Minibinder mutations against an AsnC family transcriptional regulator

Target, a transcriptional regulator of the AsnC family: MHELWQHPKSNELMAATGQIDGSFPTAQMKPKQITLDRLDWRILEALQCNARISNTELGKQIGLSQPAVTARIKRLEEQGVIEGYAARINPGLVGRGIAAIVRVRTTHAQIKHCLSAFEAMPEIIEAHRITGEDCFMVRIVVEDMTQLEVAIDTLARFGPVTTAVVLASYPPKAIRGSSL

Starting binder: NEEARRQLRKDLREVLEARHEDAVAIADSWAKSGDTPEDRAERRRQAREADERYERGRQAAYEKYERNQ

The predicted pose of the binder on its target:
């Protein structure tokens, strides 16, 4: 089941992590890639920089009418190319002064239980299922080290945990169109 | 006064740096920690002490600022 997170925090995490698919009873066709033209890419790049830009202003920048921009954005949303819109928050300025990257090594049998625990833990703001010895990597933001210890203790029920405290976070970069 | 405000900002930066140093050292210790009741209690103690050091440092910086006004 690749609809692993359905409540608000899960939806944000799914948007960042992609999808997970279960069994494959037959050979699967590769997912159809959405074909994007140059104007679609310019829209996507502008929205990743500032999603509050008006469609009129965006149209002025890329040489399209406001209705043409609006139609393209609607199509990109319907096709799932645009997964959503959200504010980015500085955690330190809202009292979350401790951030950590935590890896959890668990068994296949425990994956569903881990995902349920992540849903119940609002301090987990990002989660990925990864290859290698660790099964999950999560980003945690909390107020202090006491809260971090509680979060780690909770996750340790599923297996060994490795914690890296975040010293600095750098601005994310946009996905850009290929020059090839 | 302006000198007092400048000193407060400097002192708070140092408190934050010390907090980060504590967090790094504690996370390294936790990576080696087991899962006995004693291990869990030690992790909780380390967390509490780090939080207390941070709060004492913040409070000391503000008390110094008020004396220098």
């Amino acid at each position: 089941m690749h609809e692993l997170w359905q409540h608000p925090k899960s939806n944000e995490l799914m948007a960042a992590t992609g999808q997970i698919d279960g069994s494959f009873p037959t050979a699967q066709m590769k997912p159809k890639q959405i074909t994007l033209d140059r104007l679609d890419w310019r829209i996507l790049e502008a929205l990743q920089c500032n999603a509050r830009i008006s469609n009129t202003e965006l149209g002025k920048q890329i040489g399209l009418s406001q209705p043409a921009v609006t139609a393209r954005i609607k199509r990109l949303e319907e096709q799932g190319v645009i997964e959503g819109y959200a504010a980015r928050i500085n955690p330190g300025l809202v009292g979350r002064g401790i951030a950590a990257i935590v890896r959890v090594r668990t068994t296949h049998a425990q994956i569903k239980h881990c995902l349920s625990a992540f849903e119940a833990m609002p301090e987990i703001i990002e989660a990925h299922r990864i290859t290698g010895e660790d099964c999950f990597m999560v980003r945690i933001v909390v107020e202090d080290m006491t809260q971090l210890e509680v979060a780690i203790d909770t996750l340790a029920r599923f297996g060994p945990v490795t914690t890296a405290v975040v010293l600095a976070s750098y601005p994310p970069k946009a996905i850009r169109g290929s020059s090839l | 006064n302006e000198e007092a405000r400048r000193q407060l900002r400097k002192d708070l930066r140092e408190v934050l740096e010390a907090r980060h140093e504590d967090a790094v050292a504690i996370a390294d210790s936790w990576a080696k920690s087991g899962d006995t009741p004693e291990d869990r209690a030690e992790r909780r103690r380390q967390a509490r002490e780090a939080d207390e050091r941070y709060e004492r440092g913040r409070q000391a910086a503000y008390e110094k600022y008020e004396r220098n006004q």

All structures and effects on binding described here are computed predictions, and none has been measured.

1. The first design applies S29K/D51Q to the starting binder. S29, in helix 1, has no lasting contact with the target. D51, in helix 2, rests against target D144 and M145 and hydrogen-bonds to the backbone of M145 and T146 and to the T146 side chain. The design ranks far worse than the start and is dropped. It cannot be placed reliably on the target. Glutamine removes a negative charge near target D144, but the short aspartate probably suits the hydrogen bonds better. S29K may also contribute.

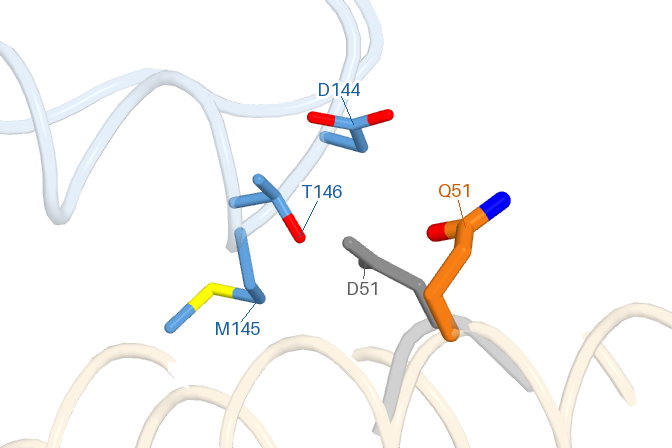
D51Q overlaid on the earlier pose, with the old side chain gray, the new one orange and target D144, M145 and T146 blue. In every panel, a dashed line is a polar contact in that particular model; only those that persist from model to model count as bonds in the text.

2. R40Y/A50K changes two helix 2 residues at the rim of the interface, where R40 grazes target E149 and D153 and A50 grazes target M145. This ranks far worse than the start, with no dependable binding position. Tyrosine may fit poorly beside the acidic residues, or lysine may crowd the methionine.

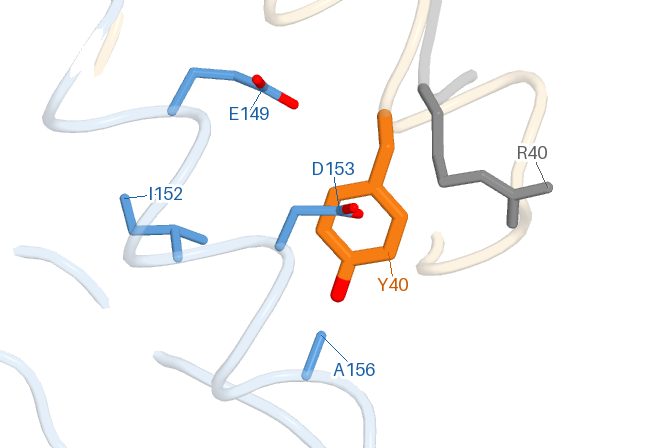
R40Y superimposed on the earlier pose, near target E149, I152, D153 and A156.

3. R19I/A27L alters helix 1. R19 lies against target I98 and hydrogen-bonds to the E143 backbone, while A27 only brushes target T163 and V165. The pair ranks worse, so the start remains the best design so far. The new contacts are uncertain. Isoleucine cannot make arginine's side-chain hydrogen bond, and leucine may be too large at position 27, so either could be responsible.

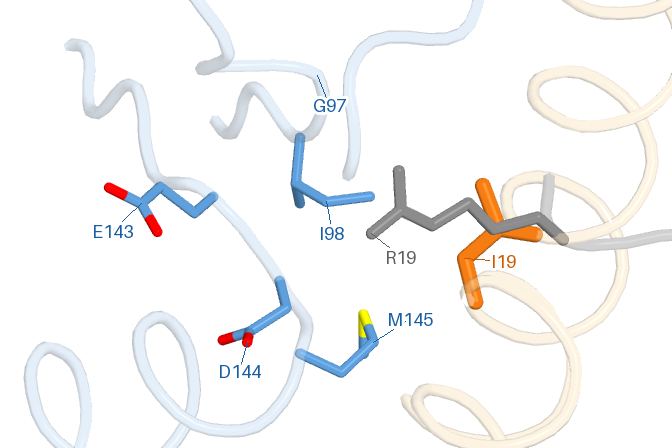
R19I with target G97, I98, E143, D144 and M145.

4. V24S/E55Q replaces a helix 1 valine that touches target L167 and a helix 2 glutamate with no regular partner on the target. The design ranks better, and both mutations are carried forward. Neither S24 nor Q55 keeps a steady contact, so the contacts do not explain the gain. They do suggest that the valine's packing is dispensable.

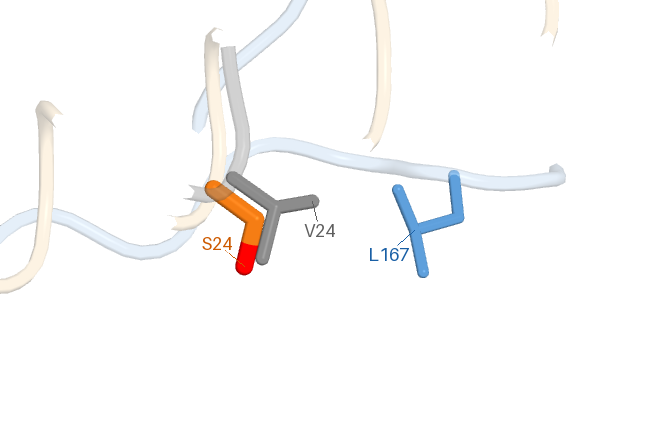
V24S beside target L167.

5. A23K puts a long, charged side chain in helix 1, where alanine sits against target M145 and V165. It ranks far worse than design 4, and the binder finds no convincing placement. The likely reason is that this snug, nonpolar spot has neither room for lysine nor a partner for its charge.

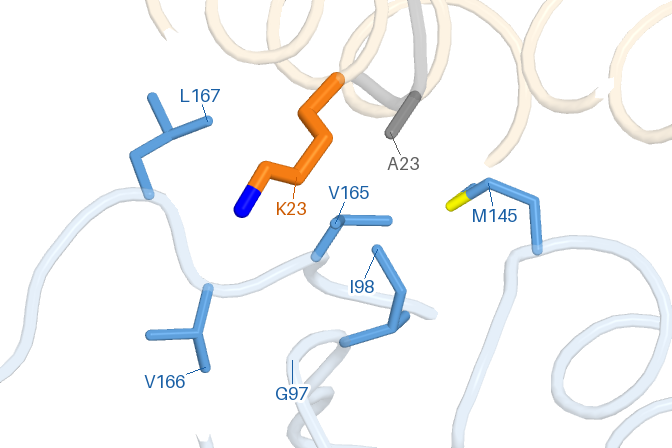
A23K among target G97, I98, M145, V165, V166 and L167.

6. R19L/D51H changes both helices. R19 contacts target I98 and the E143 backbone, and D51 makes the hydrogen bonds to target M145 and T146. Against design 4, the result ranks far worse. No reliable complex is predicted. Leucine has no polar side-chain group, and histidine is bulkier than aspartate and lacks its negative charge, so either set of hydrogen bonds, or both, may be lost.

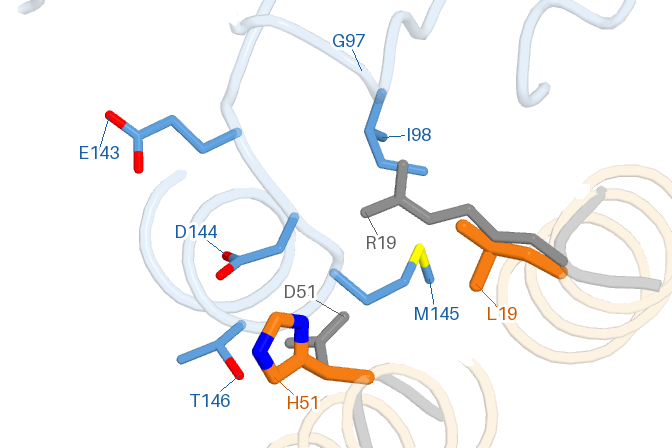
R19L/D51H overlaid on the earlier pose, with target G97, I98, E143, D144, M145 and T146.

7. L16K/A27V falls within helix 1. L16 makes no consistent contact, and in design 4 A27 rests on target T163. This ranks better and becomes the best design so far. V27 reaches both T163 and V165 on the target strand. Elsewhere, binder R19 gains a hydrogen bond to the target G97 backbone, binder R43 gains a salt bridge to target E149, and binder D35 is no longer close to the like charge of target D153. Fuller packing by valine may help, but this design cannot separate it from L16K.

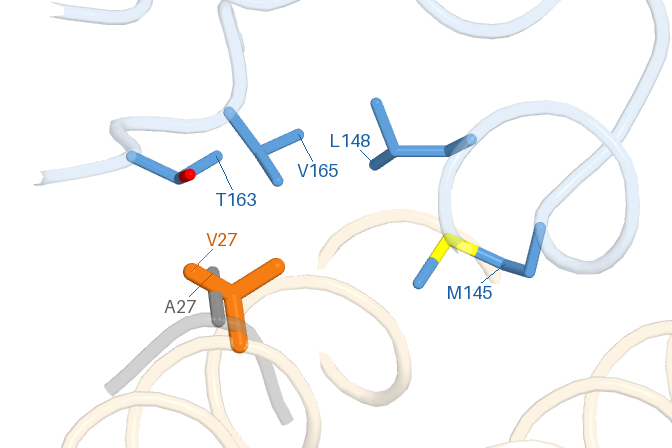
A27V with target M145, L148, T163 and V165.

8. H20L replaces a helix 1 histidine that lies against target L167 in design 7. The mutation ranks better and is kept. L20 touches the same residue, and a nonpolar side chain is probably a better match for the target's leucine than a polar ring. Binder A50 also settles against target M145. The gain comes even though binder R19 loses its bond to target G97 and binder D35 is again near target D153.

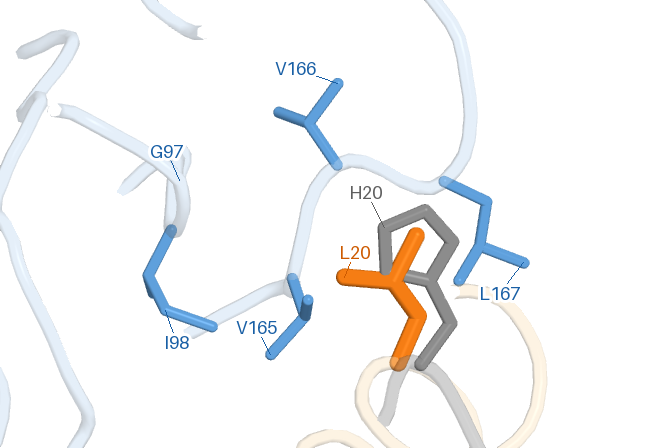
H20L near target G97, I98, V165, V166 and L167.

9. V27A/Q46E restores alanine where valine contacts target T163 and V165, and adds a charge at a helix 2 position with no steady contact. The ranking is about the same, and design 8 stays. A27 touches only T163, and E46 gains no partner. The contact from position 27 to V165 therefore seems to matter little here, which cautions against crediting valine for design 7.

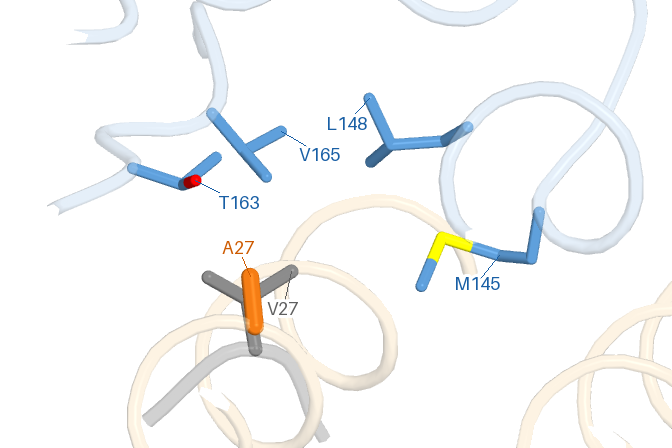
V27A with target M145, L148, T163 and V165.

10. R40M/R48K replaces two helix 2 arginines. R40 lightly touches target E149 and D153, and R48 just reaches target T146. The design ranks about level with design 8 and is not kept. M40 and K48 make the same glancing contacts. Binder R43 loses its salt bridge to target E149, while binder D35 moves away from target D153, changes that may offset each other. Position 40 apparently does not need a positive charge.

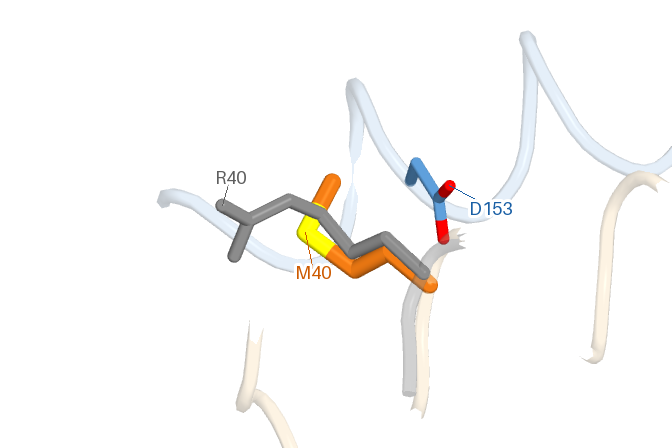
R40M beside target D153.

11. Q46E is now made alone, on a helix 2 residue that does not engage the target. There is little change in rank from design 8. E46 also makes no lasting contact, so its charge is probably too far from the target's acidic residues to matter.

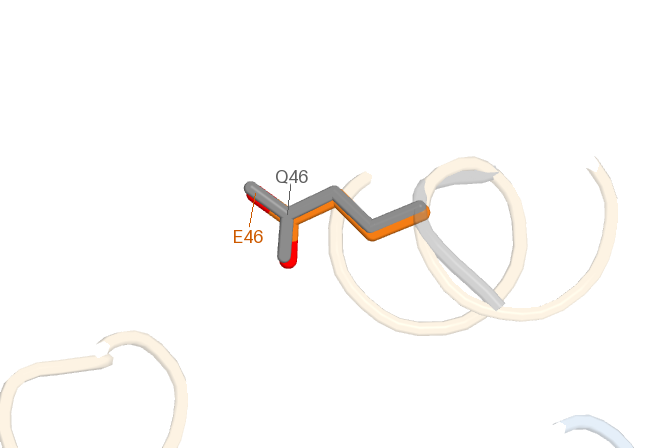
Q46E, with no target residue near enough to show.

12. V27N/D51H replaces the valine lying on target T163 and V165 and the aspartate bonded to target M145 and T146. It ranks far worse than design 8 and yields no trustworthy placement. Polar asparagine may be a poor neighbor for V165. The D51 mutation is also a likely cause, since designs 1 and 6 share the loss of this aspartate, although it is never mutated alone.

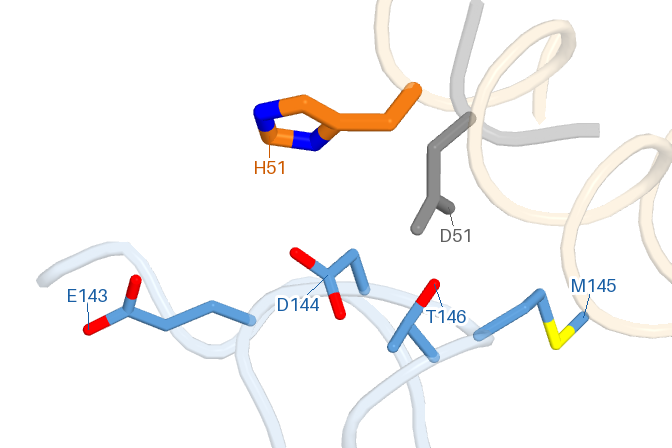
D51H with target E143, D144, M145 and T146.

13. E42D shortens an acidic helix 2 side chain that has no regular target contact. It ranks about the same as design 8, which is retained. D42 likewise stays clear of the target. The salt bridge from binder R43 to target E149 disappears again, suggesting that it contributes little.

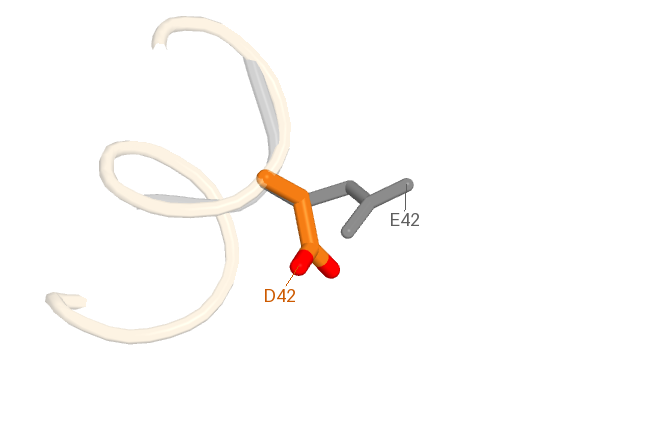
E42D, with no target residue within drawing range.

14. R9K/V27A pairs two helix 1 mutations. R9 has no persistent contact, whereas V27 meets target T163 and V165. Compared with design 8, the rank hardly moves, and neither mutation is kept. K9 remains outside the interface and A27 retains only T163. As in design 9, alanine appears sufficient.

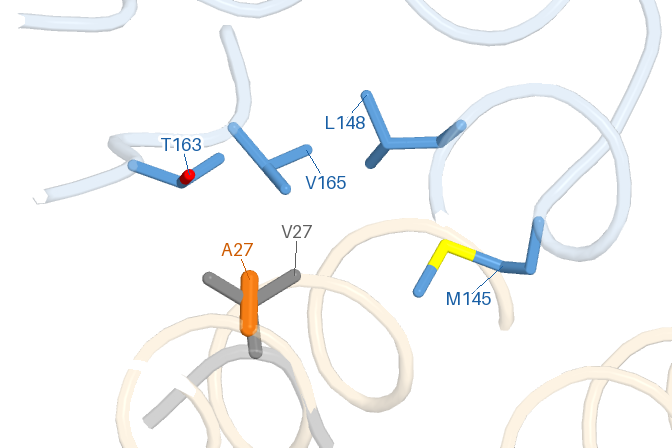
V27A shown against target M145, L148, T163 and V165.

15. R9K/Q46E changes one residue in each helix, neither in steady contact with the target. This ranks on a par with design 8 and is set aside. K9 and E46 find no partners, consistent with both positions lying outside the binding surface.

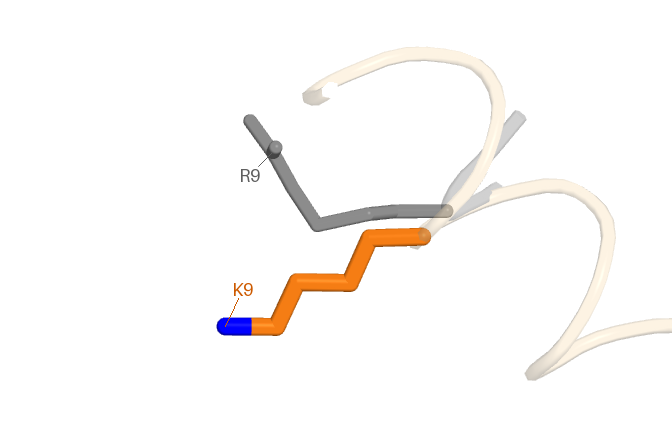
R9K, with no target residue close enough to appear.

16. R40W places a large aromatic ring in helix 2, where arginine skims target E149 and D153. The design ranks far worse than design 8, and its position on the target is uncertain. Since methionine is tolerated in design 10, lost charge is an unlikely explanation. A bulky, rigid ring more probably disturbs the fit, which could also apply to the tyrosine in design 2.

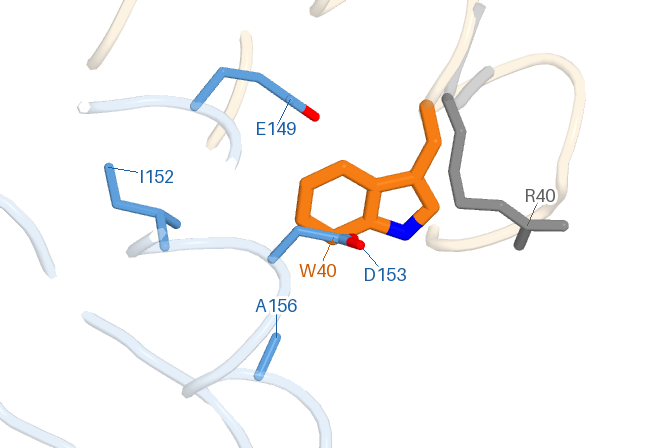
R40W superimposed on the earlier pose, near target E149, I152, D153 and A156.

Design 8 is the best overall. It carries L16K/H20L/V24S/A27V/E55Q, ranks far better than the start and has a confidently predicted interface.

Final binder: NEEARRQLRKDLREVKEARLEDASAIVDSWAKSGDTPEDRAERRRQAREADERYQRGRQAAYEKYERNQ

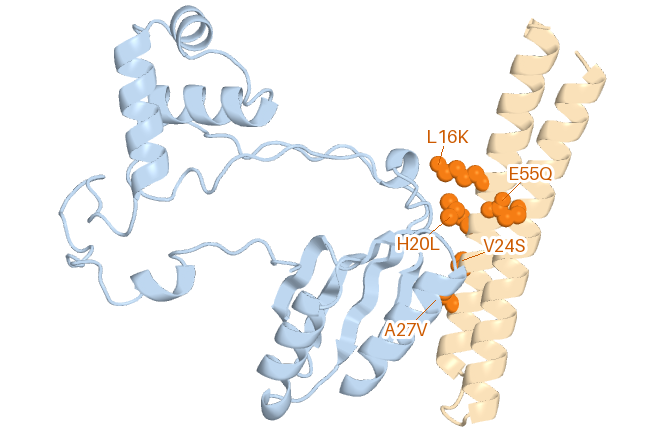
The whole final complex, with the target pale blue, the binder pale orange and side chains that differ from the start as orange spheres.

The predictions favor a binder that covers target M145 and the nearby T163, V165 and L167 with well-fitted nonpolar side chains. Binder A23, I26, W30, A47 and A50 surround M145, and W30 also reaches target L148, E149 and I152, although I26, W30 and A47 are not tested by mutation. Leucine is preferred to histidine at binder position 20, against L167. Position 23 appears to need a small, uncharged residue, and position 27 accepts alanine or valine.

Around this patch, the favored designs keep their polar contacts. Binder D51 hydrogen-bonds to target M145 and T146 despite the nearby charge of D144. Binder R19 lies on target I98 and bonds to the E143 backbone, and binder R43 and R44 meet the acidic surface formed by target E149 and D153. The mutations tried at binder positions 9, 42, 46 and 48 make little predicted difference. The clearest things to avoid are lysine at 23 and tryptophan at 40. Replacing R19 or D51, or introducing L27, N27, K29, Y40 or K50, also accompanies worse rankings, though that evidence comes only from paired mutations.